# A nanobody against glutamate-ammonia-ligase adenylyltransferase

The surface this nanobody covers is mostly helical, bordered by loops and a little strand, and it mixes hydrophobic side chains with glutamines and positive charges. It belongs to glutamate-ammonia-ligase adenylyltransferase from Gammaproteobacteria, and the sequence shown may be a single domain. All structures and binding outcomes here are computed, not measured.

Target sequence: MDRFTRNYSITLGLILIVFLGWALYEDPLVADLNALLEQDSDVAAYPHRFQVLALHDGVATMSSPRSSDFPVYRALGILFPPLANRAQDNPDLMQAQQDLARVQKRAMAIVLESGKAKRVRWELDRDWLSRHGVQVGL

Starting nanobody: QVQLVESGGGLVQPGGSLRLSCAASGFTILYNDMIWVRQAPGKGPEWIAYIQFDGPIYRDDSTKGRFTISRDNAKNTLYLQMTSLKPEDTALYYCARTGGSSAGPLYRGPGTQVTVSS

Backbone model:
């Protein structure tokens, strides 16, 4: 193996290591917030995992099973399959929405009360939807 | 028993302001998506402003930021602040509990009439 091939391989190996380190890096504050969420029994028991994805300038981005483009009744049908085709006035569907809202607000409160974030921004949990075979625009 | 009761409508001159209220009972507005809808005579219902329980607010572009939705969780009451009112805003305004912006109202109130006229 000549010097150019060896040096090129070492350089590519170092570039890959740097990219993997950067790709696998988790902000310690984000990890701490997610640990607080996992310690709460209500949040931890809920079928959708509410988690902090990023923390920038005091704004925590958190995962949500719904968005303006993915309505809550669809999310509830994934979380609780017997509810997927229920009428709008079904009492179990209404209760499931109230439970989702309660746990989601609980997750937000934990993050805000930690003192590490000033605001929460919700982002659709696309990985969770993909794991359930759901494609949302893109 | 779920009820929504709107109030605050009336006759107002162009350029005026009104604050509509929607008192909810039988459920907690904090945990629900809420919407204001209007219906003018001879027209279909038109959504105006929508607030999700997780915080986001959406407003229809036709009101161009003149209308603001808000809520008071302690009073279990939803509000619509209307400013710079125009004659084309004349309609029956009602609040509703909804399952999402693309879903129809689940429960609605009887509405409050807003009339904008000289």
């Amino acid at each position: 193996m000549d010097r150019f091939t060896r040096n090129y391989s070492i350089t590519l190996g170092l570039i890959l290591i740097v990219f993997l380190g950067w790709a696998l890096y988790e902000d310690p504050l984000v990890a701490d917030l997610n640990a607080l969420l996992e310690q709460d029994s209500d949040v931890a028991a809920y079928p959708h995992r509410f988690q902090v994805l990023a923390l920038h300038d005091g704004v925590a981005t958190m995962s949500s099973p719904r968005s303006s483009d993915f309505p809550v009744y669809r999310a509830l049908g994934i979380l609780f399959p017997p509810l997927a085709n229920r009428a709008q006035d079904n009492p179990d569907l209404m209760q499931a929405q109230q439970d989702l809202a309660r746990v989601q607000k609980r997750a937000m409160a934990i993050v805000l009360e930690s003192g590490k974030a000033k605001r929460v921004r919700w982002e659709l949990d696309r990985d969770w939807l993909s794991r359930h075979g759901v494609q949302v625009g893109l | 028993q779920v009820q929504l009761v709107e109030s605050g409508g009336g006759l107002v001159q162009p350029g005026g302001s009104l604050r509509l209220s929607c008192a909810a009972s039988g459920f907690t507005i904090l945990y629900n998506d809420m919407i204001w809808v209007r219906q003018a005579p001879g027209k279909g219902p038109e959504w105006i402003a929508y607030i999700q329980f997780d915080g986001p607010i959406y407003r229809d572009d036709s009101t161009k930021g003149r209308f603001t939705i808000s809520r008071d969780n302690a009073k279990n009451t939803l509000y619509l602040q209307m400013t710079s009112l125009k004659p084309e805003d004349t309609a029956l305004y009602y609040c509703a509990r909804t399952g999402g912006s693309s879903a129809g109202p689940l429960y609605r109130g009887p509405g409050t009439q807003v009339t904008v006229s000289s």

Residues are numbered sequentially along each chain, not by an antibody scheme. Each variant is made from and compared with the running best, initially the starting nanobody.

## CDR2 and CDR3 against the target's loops

What does p.Asp54Asn/p.Gly100Arg/p.Gly104Asp do to the starting nanobody? It gives a far poorer predicted binder, with no reliable pose. Binder Asp54 in CDR2 originally forms a salt bridge with target Arg66, which neutral asparagine cannot keep. The CDR3 glycines skim target Pro71 and Gln88, where larger, charged residues may not fit. No single substitution can be blamed.

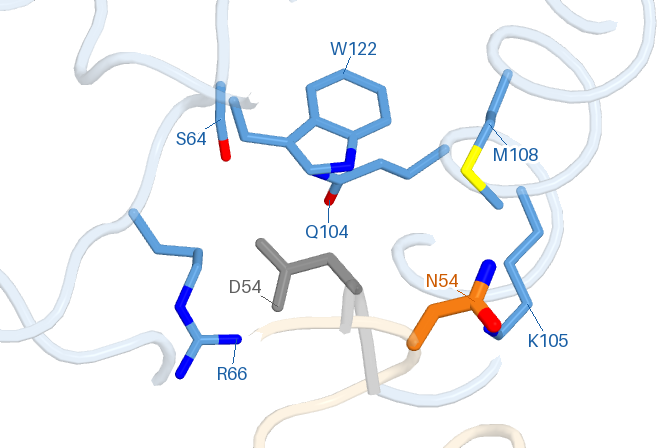
Close-up of p.Asp54Asn laid onto the earlier pose, with the old side chain gray, the new one orange, and target residues including Arg66 and Trp122 blue. Here and below, any dashes link polar atoms that lie close in one sampled model; only those that persist from model to model count as bonds in the text.

How does p.Gly99Leu fare? It outperforms the start in silico and becomes the running best. The CDR3 glycine only grazes the target, whereas leucine packs against target Val72, Tyr73, Gln88, Leu93 and Gln97 and makes main-chain hydrogen bonds with Val72 and Tyr73. It probably fills a partly hydrophobic pocket that glycine leaves empty.

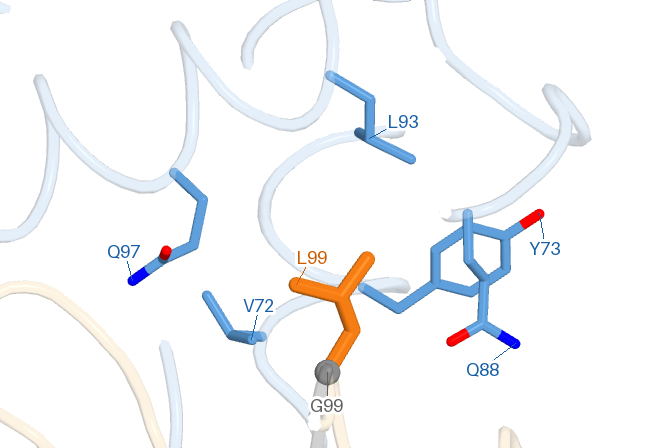
The p.Gly99Leu substitution among target Val72, Tyr73, Gln88, Leu93 and Gln97.

What follows from p.Tyr50Arg/p.Tyr58Asn/p.Arg97Asp? By the model, this variant is far less likely to bind, and its placement is uncertain. In the running best, binder Tyr50 hydrogen-bonds to target Arg66, while Tyr58 and Arg97 rest against target Ser68 and Met94, respectively. An arginine at 50 could repel Arg66, though that effect is not isolated.

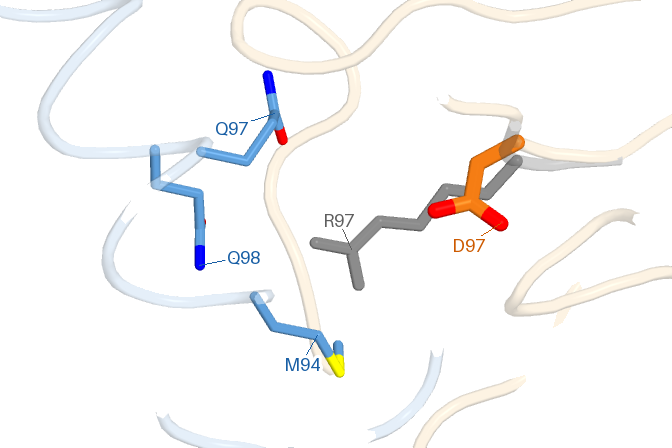
The p.Arg97Asp substitution laid onto the earlier pose, near target Met94, Gln97 and Gln98.

How does p.Leu30Asp/p.Gln52Asp/p.Asp54Gly compare? It underperforms in silico. Asp30 in CDR1 gains a salt bridge to target Lys105, but CDR2 gives up contacts. Asp52 only brushes target Arg66, where glutamine packed, and Gly54 loses both the Arg66 salt bridge and the hold on target Trp122. Binder Tyr50 also loses its hydrogen bond to Arg66. These losses plausibly outweigh the new charge pair.

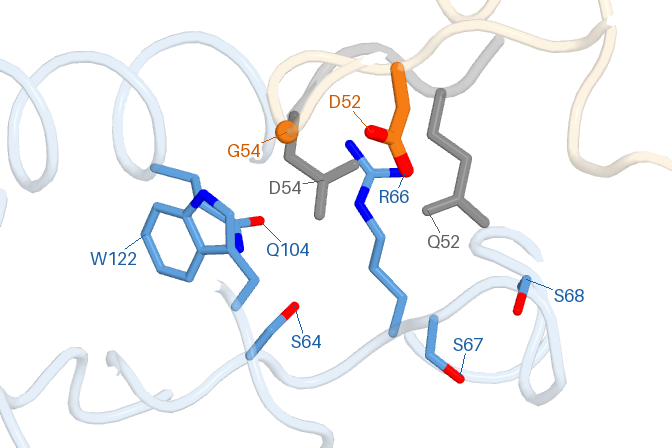
The p.Gln52Asp/p.Asp54Gly substitutions near target Arg66, Ser68 and Trp122.

What happens with p.Leu30Asp/p.Leu99Glu/p.Ser101Leu? Predicted binding is far poorer, and no dependable pose emerges. Beforehand, binder Leu30 lies against target Lys105 and Ser101 just reaches target Ser68. Glu99 would put a charge beside target Val72 and Leu93, a likely cost, although the other substitutions may contribute.

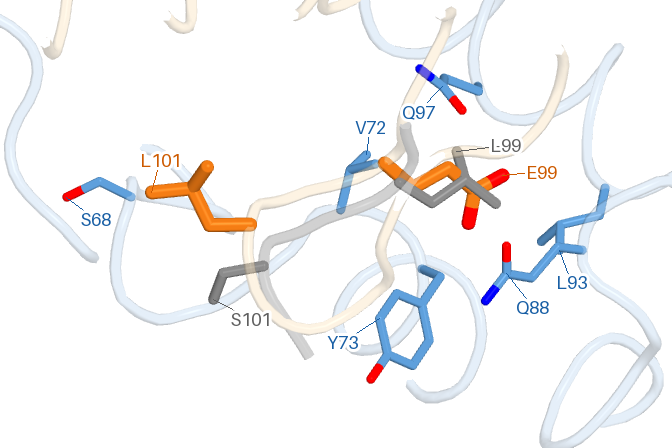
The p.Leu99Glu/p.Ser101Leu substitutions with target Ser68, Val72, Tyr73 and Leu93.

Where does p.Leu99Phe stand? It is about level in silico, so leucine stays. The ring packs against the same target residues. The main-chain hydrogen bonds to target Val72 and Tyr73 disappear, while binder Asn32 gains one to target Gln97. The pocket appears to accept either an aliphatic or an aromatic side chain.

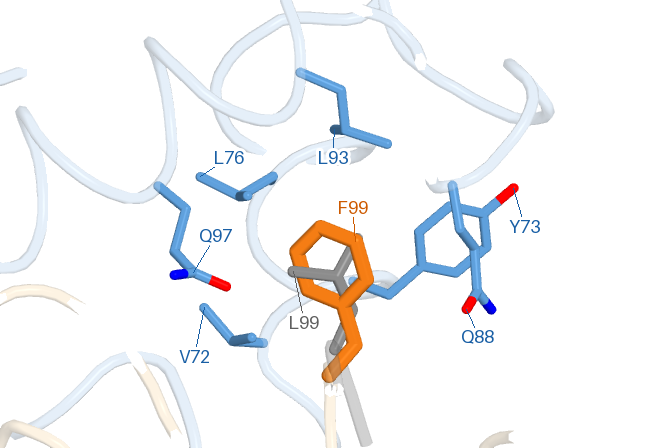
The p.Leu99Phe substitution among target Val72, Tyr73, Leu76 and Leu93.

What is the effect of p.Tyr58Val? The variant is about as likely to bind, by the model, and is not carried forward. The shorter valine scarcely reaches target Ser68, where tyrosine packed, and binder Tyr50 loses its hydrogen bond to target Arg66. Neither contact seems decisive here.

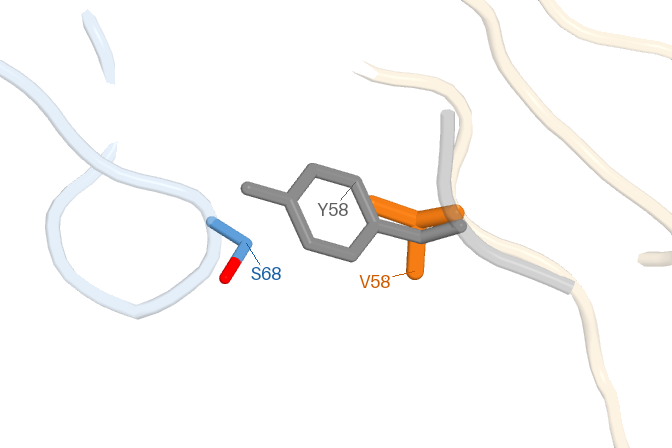
The p.Tyr58Val substitution beside target Ser68.

How does the model judge p.Gln52Phe/p.Leu99Arg/p.Pro105Glu? It finds binding far less likely and cannot place the nanobody with confidence. Binder Gln52 previously lies against target Arg66, and Pro105 has no lasting target contact. Arginine at 99 would bring charge into the pocket that leucine fills, which may explain part of the decline.

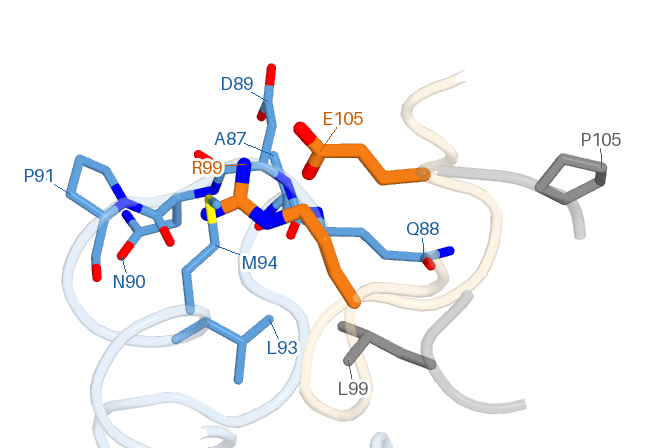
The p.Leu99Arg/p.Pro105Glu substitutions laid onto the earlier pose, near target Gln88, Asp89, Leu93 and Met94.

## The target's Lys105 helix and neighbouring Trp122

What comes of p.Leu30Asp/p.Pro56Ser/p.Leu99Tyr? This is a better predicted binder, and all three substitutions enter the running best. Asp30 replaces leucine's packing against target Lys105 with a salt bridge and a backbone hydrogen bond. Ser56 lightly touches target Trp122, whereas proline had no steady contact. Tyr99 keeps the pocket filled and hydrogen-bonds to the backbone of target Gln88.

Meanwhile, binder Asp54 loses its salt bridge to target Arg66, and binder Arg97 its packing against target Met94. Both the new charge pair and the tyrosine look well suited to their surroundings, but neither can take sole credit.

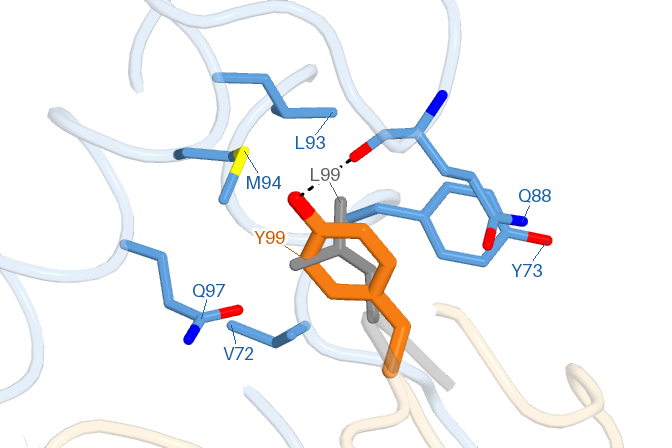
The p.Leu99Tyr substitution among target Val72, Tyr73, Gln88 and Leu93.

How does p.Asp54Thr turn out? It outperforms the running best in silico and takes its place. Aspartate, now without its salt bridge, meets target Trp122 through packing and a backbone hydrogen bond. Threonine loses that bond but packs against both Trp122 and target Gln104. Binder Phe53 also gains contact with Gln104, leaving target Val72 and Gln97. A small, branched side chain with a methyl group may suit this spot better than an unpaired charge.

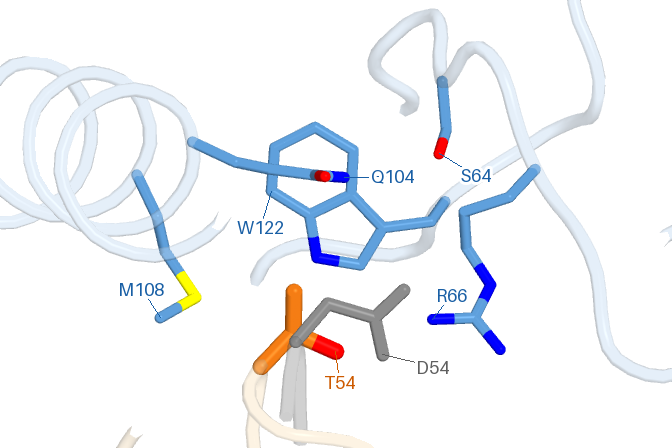
The p.Asp54Thr substitution near target Arg66, Gln104, Met108 and Trp122.

What does p.Tyr31Val/p.Gln52His/p.Arg97Tyr yield? The result is a far poorer predicted binder without a trustworthy pose. Binder Tyr31 lies along target Ala101, Arg102 and Lys105, a stretch that valine may be too short to cover. Binder Gln52 packs against target Arg66, and Arg97 only skims the helix. Their separate effects are unresolved.

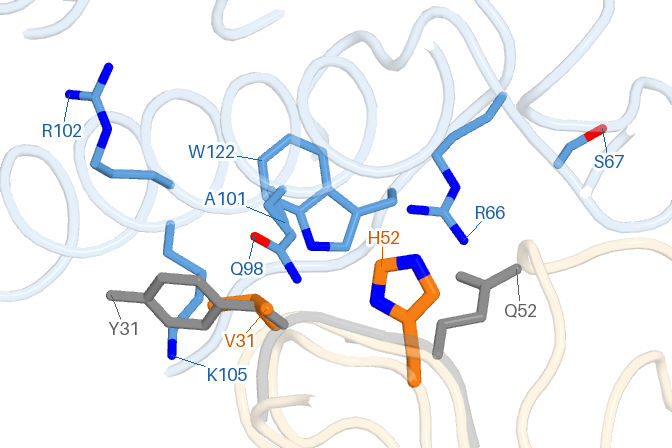
The p.Tyr31Val/p.Gln52His substitutions with target Arg66, Ala101, Arg102 and Lys105.

And what about p.Tyr31Phe? Predicted binding is essentially unchanged, and tyrosine is retained. Phenylalanine keeps the backbone hydrogen bond to target Gln97 and the packing along Ala101, Arg102 and Lys105. The hydroxyl therefore appears dispensable.

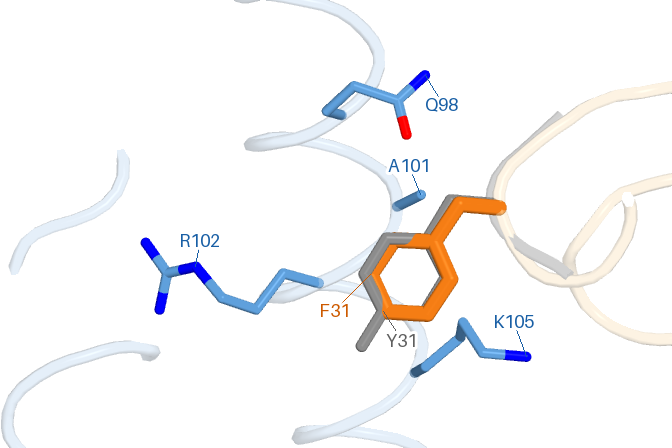
The p.Tyr31Phe substitution against target Gln98, Ala101, Arg102 and Lys105.

## CDR3 around target Gln97

How does p.Tyr99Arg perform? It underperforms by a wide margin in silico. Arginine keeps most of tyrosine's contacts and trades packing against target Gln97 for a hydrogen bond. Elsewhere, binder Asn32 loses its hydrogen bond to target Gln98, and Phe53 and Tyr107 stop packing against target Gln104 and Met94, respectively. Partly burying a charge probably costs more than these contacts repay.

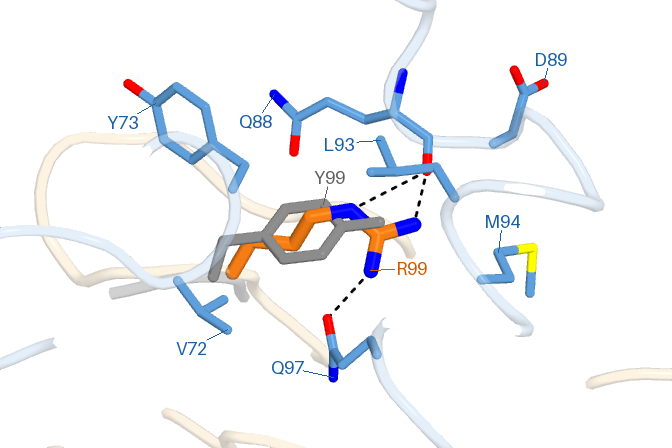
The p.Tyr99Arg substitution among target Val72, Tyr73, Gln88, Leu93 and Gln97.

Where does p.Arg97Asn land? By the model it is about equally likely to bind, so arginine remains. Binder Arg97 only grazes target Met94, Gln97 and Gln98, and asparagine makes no persistent contact, suggesting a peripheral position. Binder Tyr31 gains packing against target Gln98, while hydrogen bonds from Asp30 to target Lys105 and from Asn32 to Gln98 lapse.

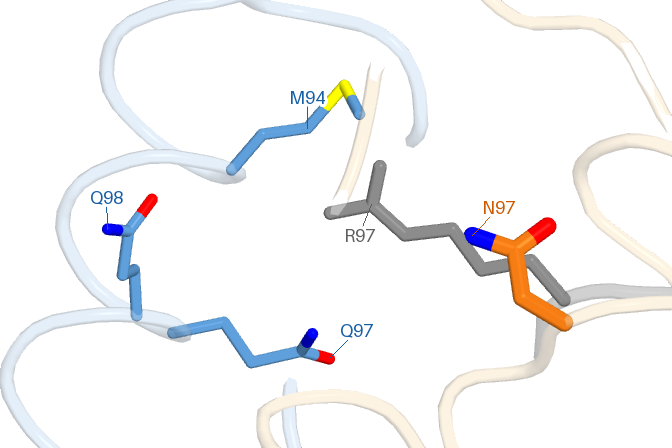
The p.Arg97Asn substitution near target Met94, Gln97 and Gln98.

## The packing surfaces of CDR2 and CDR3

What results from p.Phe53Ser? The nanobody becomes a poorer predicted binder. Serine preserves the backbone hydrogen bond to target Lys105 but loses the ring's packing against Leu100, Ala101 and Gln104. Hydrogen bonds from CDR1 to target Gln97 and Lys105 also go, although binder Thr98 gains one to Gln97. The ring likely covers a hydrophobic patch and helps seat the neighbouring loop.

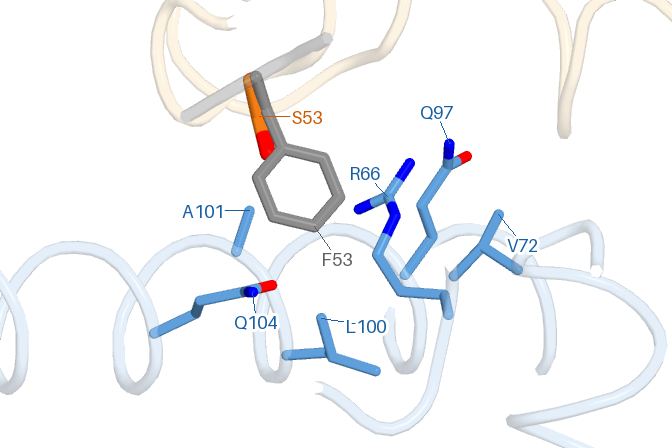
The p.Phe53Ser substitution facing target Leu100, Ala101 and Gln104.

How does p.Tyr58Ser/p.Tyr99Glu/p.Leu106Asn fare? It falls far behind in silico, with no convincing pose. In the running best, binder Tyr58 rests on target Ser68, Tyr99 fills the pocket, and Leu106 meets target Gln88 and Asp89. Charge at 99 is again a reasonable suspect, but lost packing at the other positions could also matter.

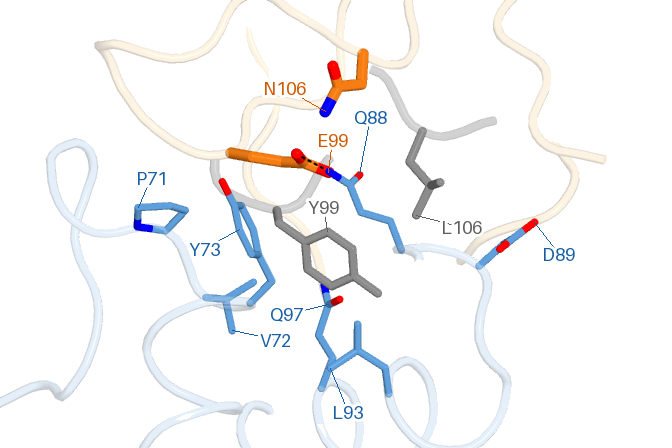
The p.Tyr99Glu/p.Leu106Asn substitutions with target Val72, Tyr73, Gln88, Asp89 and Leu93.

What does p.Thr54Asn do? Binding becomes far less likely, by the model. Like threonine, asparagine packs against target Gln104 and Trp122, while binder Phe53 shifts from Gln104 to target Val72 and Gln97. Threonine's shape may help position that ring, but the contacts do not explain so large a drop.

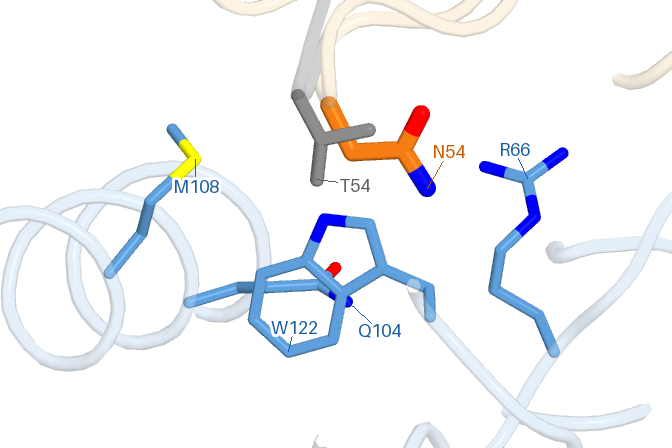
The p.Thr54Asn substitution near target Arg66, Gln104, Met108 and Trp122.

## The whole interface

The best design overall carries p.Leu30Asp/p.Asp54Thr/p.Pro56Ser/p.Gly99Tyr. It is a far better predicted binder than the start, and its interface is modelled with confidence.

Final nanobody: QVQLVESGGGLVQPGGSLRLSCAASGFTIDYNDMIWVRQAPGKGPEWIAYIQFTGSIYRDDSTKGRFTISRDNAKNTLYLQMTSLKPEDTALYYCARTYGSSAGPLYRGPGTQVTVSS

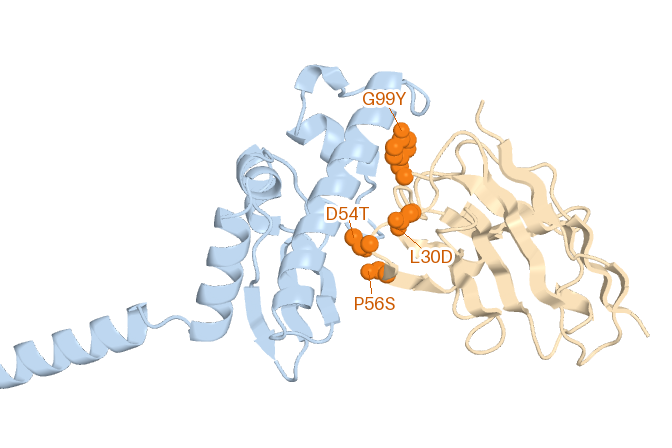
The final complex, with the target pale blue, the binder pale orange, and side chains that differ from the start as orange spheres.

The predictions favor a large, uncharged side chain at binder position 99, filling the pocket around target Val72, Tyr73 and Leu93. Leucine and phenylalanine perform alike, and the best design uses tyrosine. In CDR2 they favor phenylalanine at 53, over target Leu100 and Ala101, and threonine at 54, against target Gln104 and Trp122.

Either tyrosine or phenylalanine serves at binder position 31. Asp30 complements target Lys105, though its own contribution is not isolated. Binder Asp33, Tyr50 and Gln52 give target Arg66 an acidic and polar setting, while positions 58 and 97 tolerate valine and asparagine, respectively.

The predictions disfavor glycine or arginine at 99, and probably glutamate too, although it appears only alongside other substitutions. They also argue against serine at 53 and asparagine at 54.